# Fitting a two-helix minibinder to CD40 ligand

How can one small protein cover greasy side chains while also satisfying the polar groups beside them? This site on the TNF homology domain of human CD40 ligand poses that problem: its strands mix leucines and tyrosines with glutamines and histidines, and its loops expose backbone. The structures and outcomes here come from computational prediction, not measurement, and may not reflect real binding.

Target sequence: IAAHVISEASSKTTSVLQWAEKGYYTMSNNLVTLENGKQLTVKRQGLYYIYAQVTFCSNREASSQAPFIASLCLKSPGRFERILLRAANTHSSAKPCGQQSIHLGGVFELQPGASVFVNVTDPSQVSHGTGFTSFGLLKL

Starting binder: MTLAELERQLEQNFGELLAEMTRREREVNASGTEEDEKRVYEDLERKLIEAIEKSIRLMEDYHS

The predicted pose of the binder on its target:
Amino acid sequence: IAAHVISEASSKTTSVLQWAEKGYYTMSNNLVTLENGKQLTVKRQGLYYIYAQVTFCSNREASSQAPFIASLCLKSPGRFERILLRAANTHSSAKPCGQQSIHLGGVFELQPGASVFVNVTDPSQVSHGTGFTSFGLLKL
Amino acid sequence: MTLAELERQLEQNFGELLAEMTRREREVNASGTEEDEKRVYEDLERKLIEAIEKSIRLMEDYHS
């Protein structure tokens, strides 16, 4: 069981990143689904390695910007959402729109019907395209 | 191997990628061109795919 999805730009103002099933891997079975373009939902209970790479930049003045924060979030059936992992990085000061990345990864137990998604400070700052921003999971 | 060993190897595969990514981003931001940036992220995408493939092989071996 594996899934790997690539970021897509969104016209929506939500802080949850959107994804597409494209690139090197497709989800080869129906045990993981991309729902609403936002979340990976699993059908089987177990341990999963869950990872996300988020690359961002801003044309805004770097010395005046708060850190960019990315969160890996979990929603299980009948439970409140919670954050599994959170990390931050600063905007590049070397040049306008210098790319910076956050990598999240870890092993988590998921219940059947659980969904994971990625929340960020400012989705409009996320870089899309080859190698910039991706999200996936591997069942152990 | 054990489940704990599998978890540790998975984390190592992706941790090595993270270390390389951090180094190359810093270098290209300091002195790189747009073409250098494109090359860095194309290389990192390939390495991410390699880490995923290595991890799948580890899980296949664990389950065999």

Each step makes one substitution in the best design so far, and only a predicted improvement is carried forward.

## A loop contact and the hydrophobic patch

Step 1 is Y41→N, replacing a helix 2 tyrosine that lies against target T55, Q99, G131 and F132. After this substitution, the binder is predicted to show a large loss in affinity relative to the starting design. The variant cannot be placed reliably on the target, so its contacts are unknown. A small amide probably cannot cover the surface that the ring did, and Y41 stays.

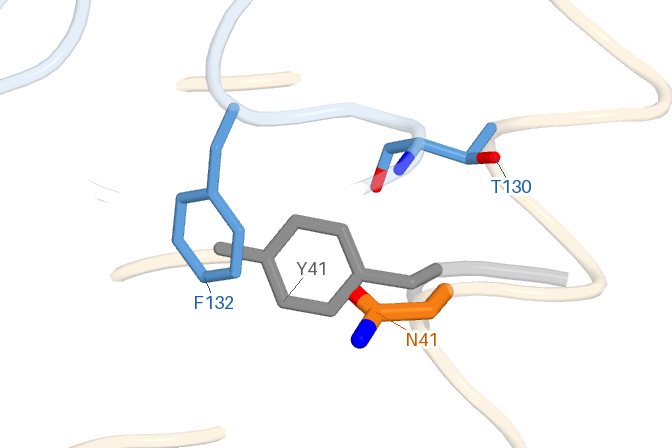
Y41→N near target T130 and F132, with the old binder laid onto the new pose, the old side chain gray, the new one orange and target residues blue. Each close-up shows one of several predicted models, with close polar atoms joined by dashes; the discussion ignores those that don't recur across predictions.

Step 2, L10→I, alters a helix 1 leucine that touches target L140. Judged against the starting design, it confers improved predicted binding and is kept. Isoleucine retains L140 and adds target Y49, which binder E11 now meets too. Branching closer to the backbone seems to fit this hydrophobic patch better.

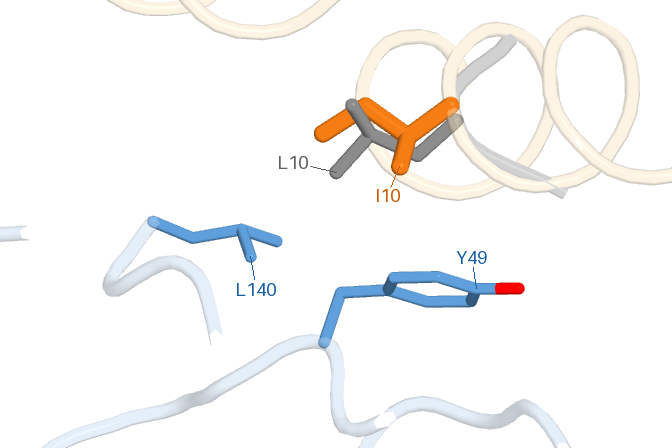
L10→I with target Y49 and L140.

Step 3, L3→V, shortens a side chain resting on target L47 and L140. The predicted call is no real difference, so L3 stays. Valine only grazes both residues, which suggests that close packing at this end of the helix is dispensable.

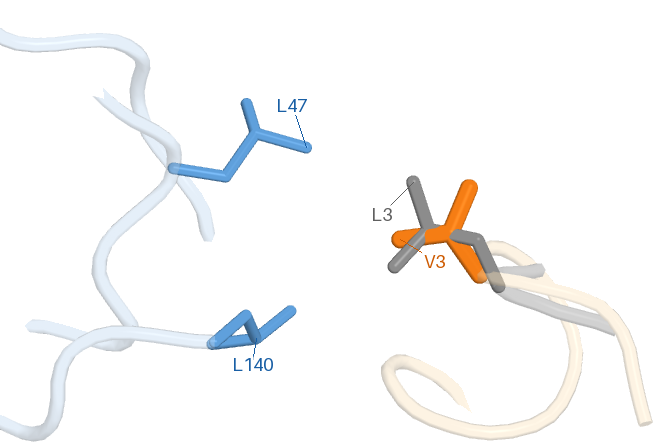
L3→V with target L47 and L140.

Step 4, E7→L, replaces a helix 1 glutamate lying against target V107 and L140. With leucine present, the binder's hold is expected to loosen, so it is not kept. Leucine touches the same pair, but binder L3 loses target L47, and binder L6 and I10 lose target L140. Although the surroundings are hydrophobic, its branched bulk may push these neighbours out of place.

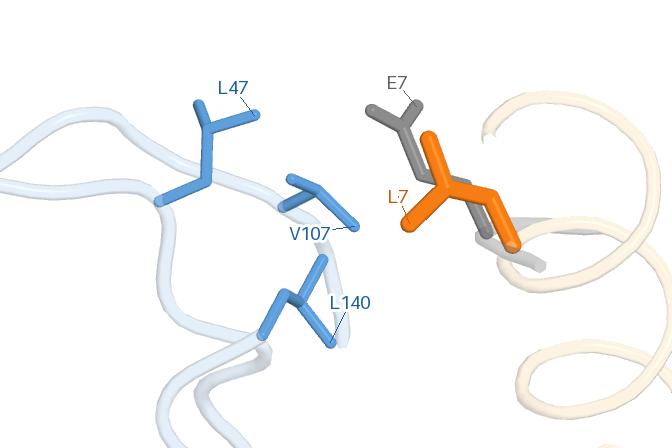
E7→L with target L47, V107 and L140.

## The polar loop and the nonpolar helix faces

Step 5, N29→Q, lengthens an amide near the end of helix 1 that hydrogen-bonds to the backbone of target Q99. The variant's modelled engagement likely remains steady, and N29 stays. Glutamine keeps that bond, adds one to target S93 and touches target G98. Meanwhile binder E25 loses its bond to the target S101 backbone, so gains and losses may cancel.

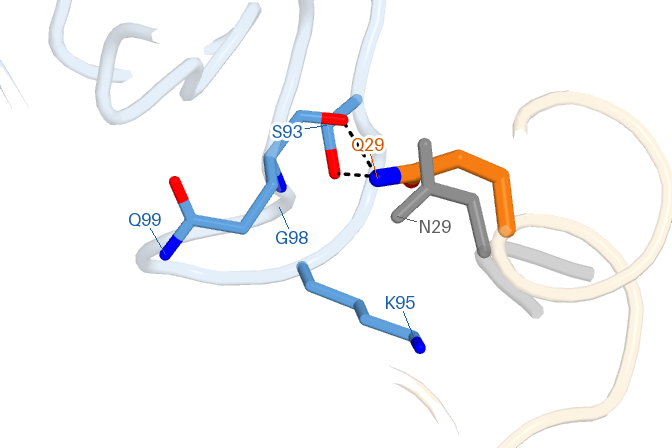
N29→Q with target S93, K95, G98 and Q99.

Step 6, I56→Q, changes a helix 2 residue that leans on target Y25. In predicted binding, the advantage goes to the best design so far. Glutamine merely brushes target A2, Y25, M27 and L138. A flexible polar side chain is probably a poorer partner for the tyrosine ring than isoleucine.

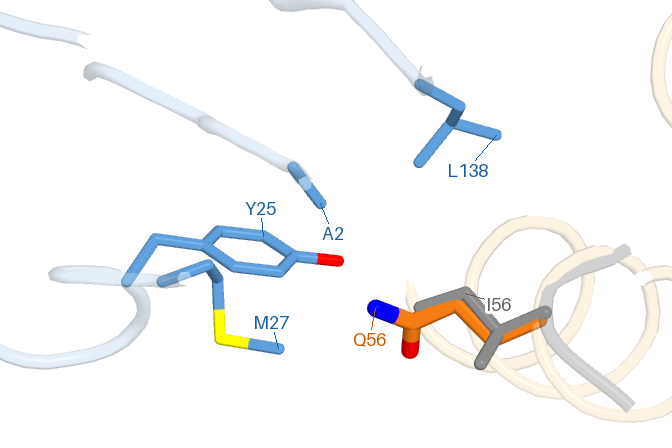
I56→Q with target A2, Y25, M27 and L138.

Step 7, N29→E, puts an acid in place of the amide bonded to the target Q99 backbone. After the change, the binder is expected to lose affinity relative to the best design so far. The new residue bonds to target S92 and, through its own backbone, to target K95, but the Q99 bond is gone. Unlike asparagine and glutamine, a carboxylate cannot donate a hydrogen bond, which may matter against this loop.

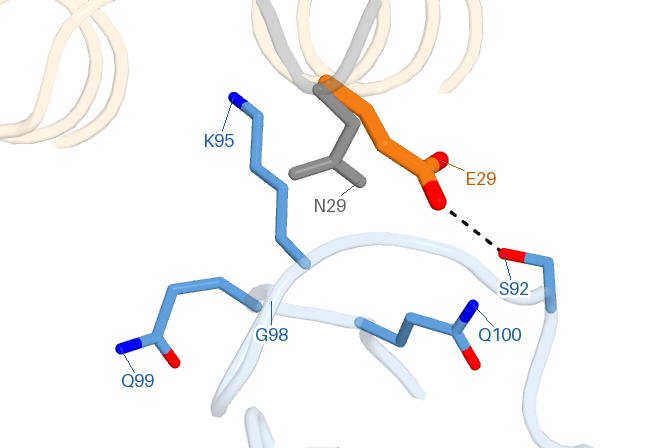
N29→E with target S92, K95 and Q99.

Step 8, L6→M, swaps another helix 1 leucine that touches target L140. Judged against the best design so far, it probably confers diminished binding, though the prediction is uncertain, and L6 stays. Methionine still reaches L140, but binder I10 no longer does, and binder L3 and E11 lose target L47 and Y49, respectively. The more flexible chain may support this cluster less well.

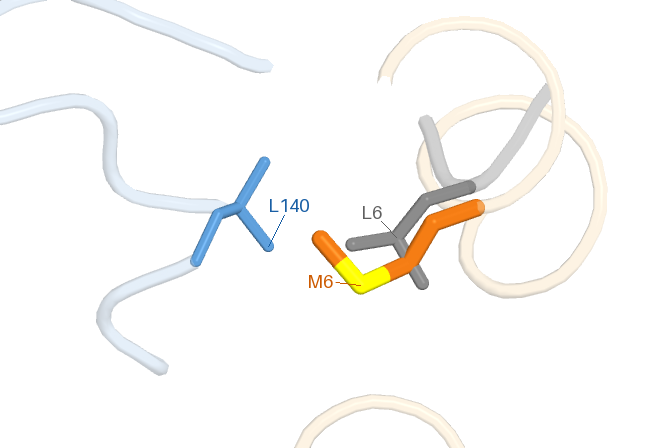
L6→M with target L140.

Step 9, N29→W, exchanges the small amide at the target Q99 backbone for a large ring system. The predicted call is far worse, and N29 remains. Tryptophan spreads over target S92, A94, K95, G98, Q99 and Q100 and still bonds to the Q99 backbone. However, binder M21 loses target Q53, binder L6 loses target L140, and binder E25 loses its bond to the target S101 backbone. That bond also vanished with the tolerated glutamine, so the likelier cause is bulk shifting helix 1 as a whole. Touching more of the target need not mean fitting it better.

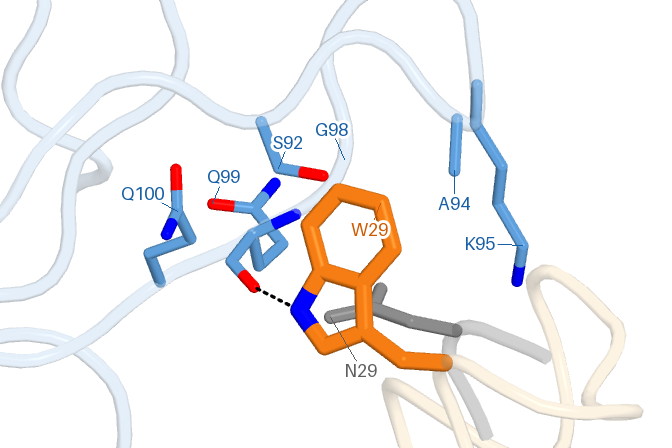
N29→W with target S92, A94, K95, G98, Q99 and Q100.

## Around the target's C-terminus

Step 10, E7→A, trims the glutamate beside target V107 and L140 to a methyl group. Provided alanine is present, the binder's hold is predicted to tighten, and the substitution is carried forward. Alanine has only fleeting contact with either residue, so new packing does not explain the gain. It may remove a charge from a greasy patch without the crowding that leucine seemed to cause.

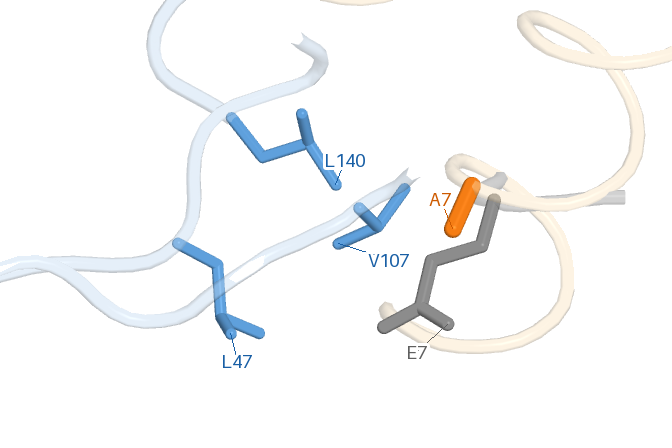
E7→A with target L47, V107 and L140.

Step 11, M59→I, changes a helix 2 methionine in contact with target L138. The variant's modelled engagement likely intensifies, and it becomes the best design so far. Isoleucine sits against target L140 instead, and binder H63 gains contact there too. A compact, less flexible side chain plausibly seats this end of the helix better.

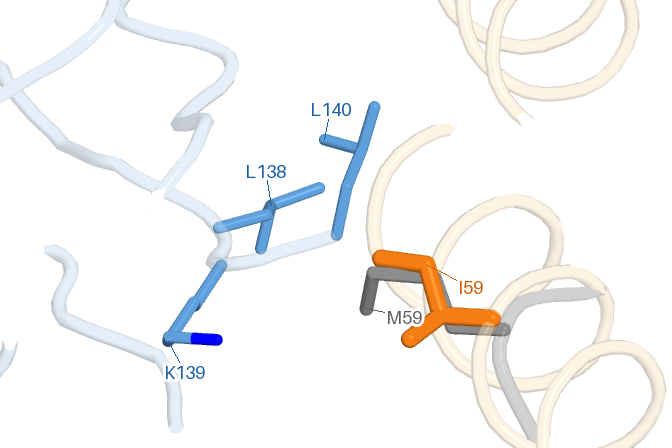
M59→I with target L138, K139 and L140.

## The rim and the central strands

Step 12, E37→S, shortens a glutamate early in helix 2 that only skims target Q99 and F132. Against the best design so far, predicted binding is a tie, and E37 stays. Serine keeps a faint contact with Q99, so the position appears too peripheral to matter much.

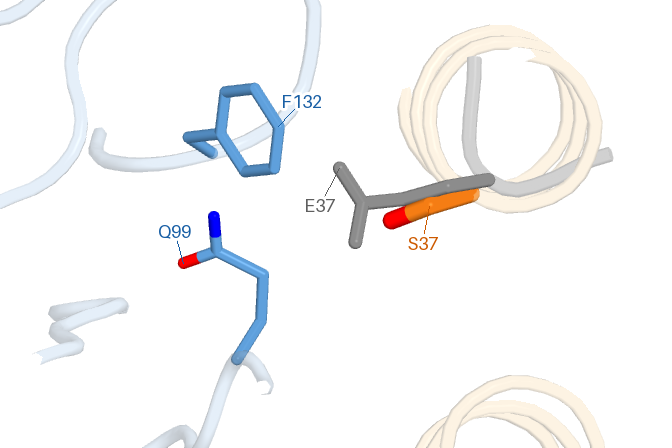
E37→S with target Q99 and F132.

Step 13, G15→R, replaces a helix 1 glycine that has no lasting contact with the target. After this substitution, computed affinity is about level with the best design so far, and G15 stays. Arginine finds no stable partner either, presumably because it faces solvent.

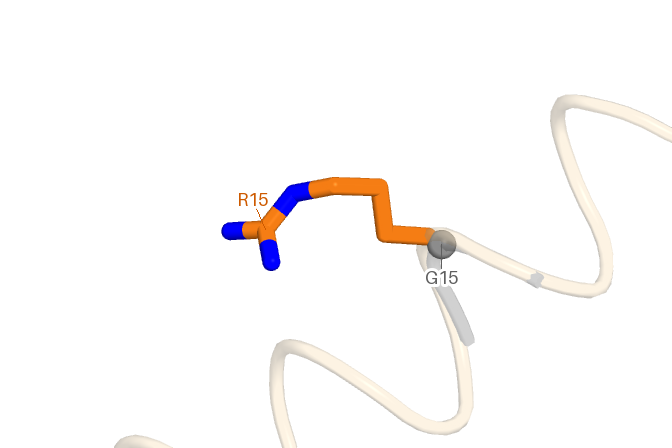
G15→R, with no target residue near enough to be drawn.

Step 14, E11→A, removes a helix 1 glutamate lying along target Y49 and V107. Judged against the best design so far, it confers no clear change in predicted binding and is not kept. Alanine just grazes Y49, suggesting that the glutamate's contacts bring little net benefit.

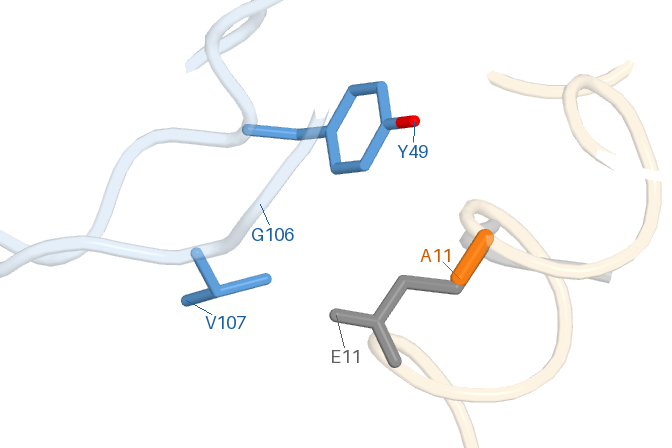
E11→A with target Y49, G106 and V107.

Step 15, L17→Y, changes a helix 1 leucine that makes no consistent target contact. With tyrosine present, the binder's hold is expected to tighten slightly, and the substitution is kept. Tyrosine lies against target Q53 and H103 and hydrogen-bonds to Q53, while binder E45 gains a bond to the target G131 backbone. A longer side chain with a polar tip probably suits this polar stretch of the strands.

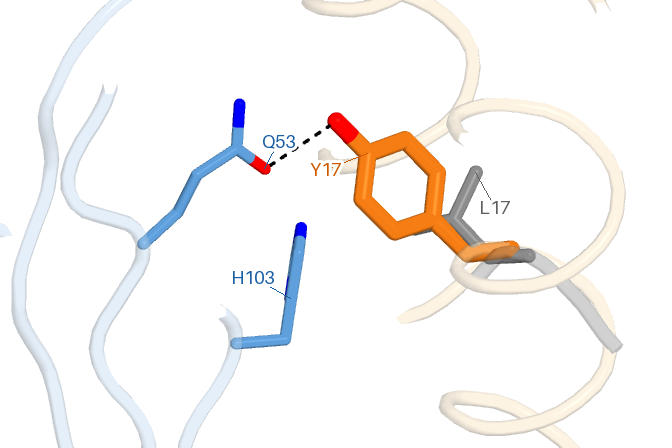
L17→Y with target Q53 and H103.

Step 16, I52→F, enlarges a helix 2 residue nestled among target H4, Y25 and Y51. With phenylalanine present, the binder's grip is predicted to stay about the same, so I52 remains. The ring keeps those partners and adds target A2, A3 and L138. Losses elsewhere may offset this, including binder E45's bond to target G131 and binder H63's contact with target L140.

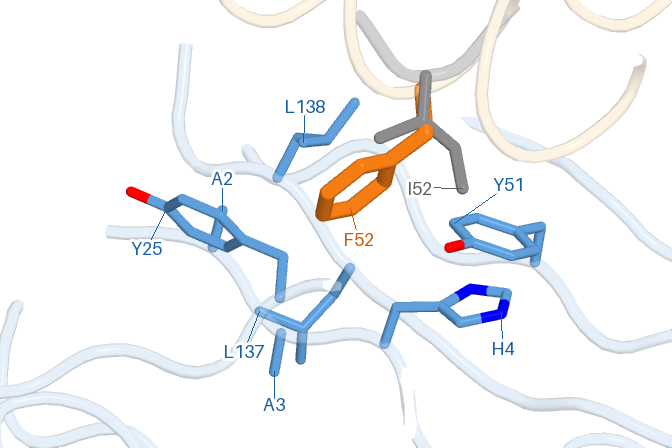
I52→F with target A2, A3, H4, Y25, Y51 and L138.

## The whole interface

The best design overall carries E7→A/L10→I/L17→Y/M59→I. It is predicted to bind far better than the start, and its interface is modelled with confidence.

Final binder: MTLAELARQIEQNFGEYLAEMTRREREVNASGTEEDEKRVYEDLERKLIEAIEKSIRLIEDYHS

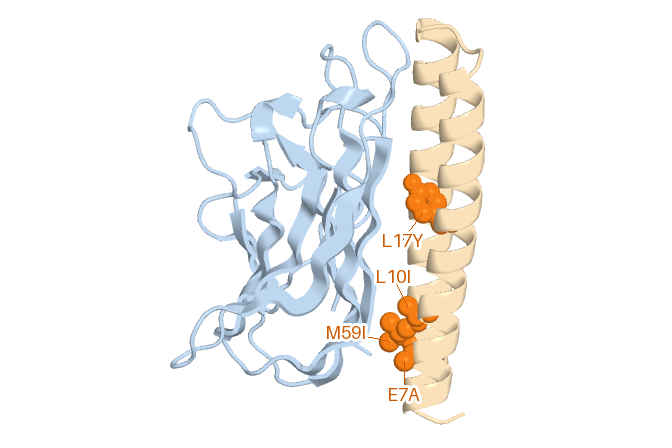
The final complex, with the target pale blue, the binder pale orange and the side chains that differ from the start as orange spheres.

The predictions favor a closely fitted hydrophobic cluster around target Y49, L138 and L140, built from binder L6, I10, F14 and I59, with a small, uncharged residue at position 7. Along helix 2, they favor tyrosine at 41 against target Q99, G131 and F132, and nonpolar side chains at 52 and 56 against target Y25.

On the polar side, they favor a neutral amide at binder position 29 for the target Q99 backbone and, slightly, tyrosine at 17 for target Q53 and H103. Binder E25 hydrogen-bonds to target S101, although neither it nor F14 is varied here. Binder positions 3, 11, 15 and 37 tolerate the substitutions tried without a predicted gain.

In the binder, the predictions argue against trading the ring at 41 for a small amide, placing a polar residue at 56, using an acid or a bulky side chain at 7 or 29 and, less certainly, putting methionine at 6.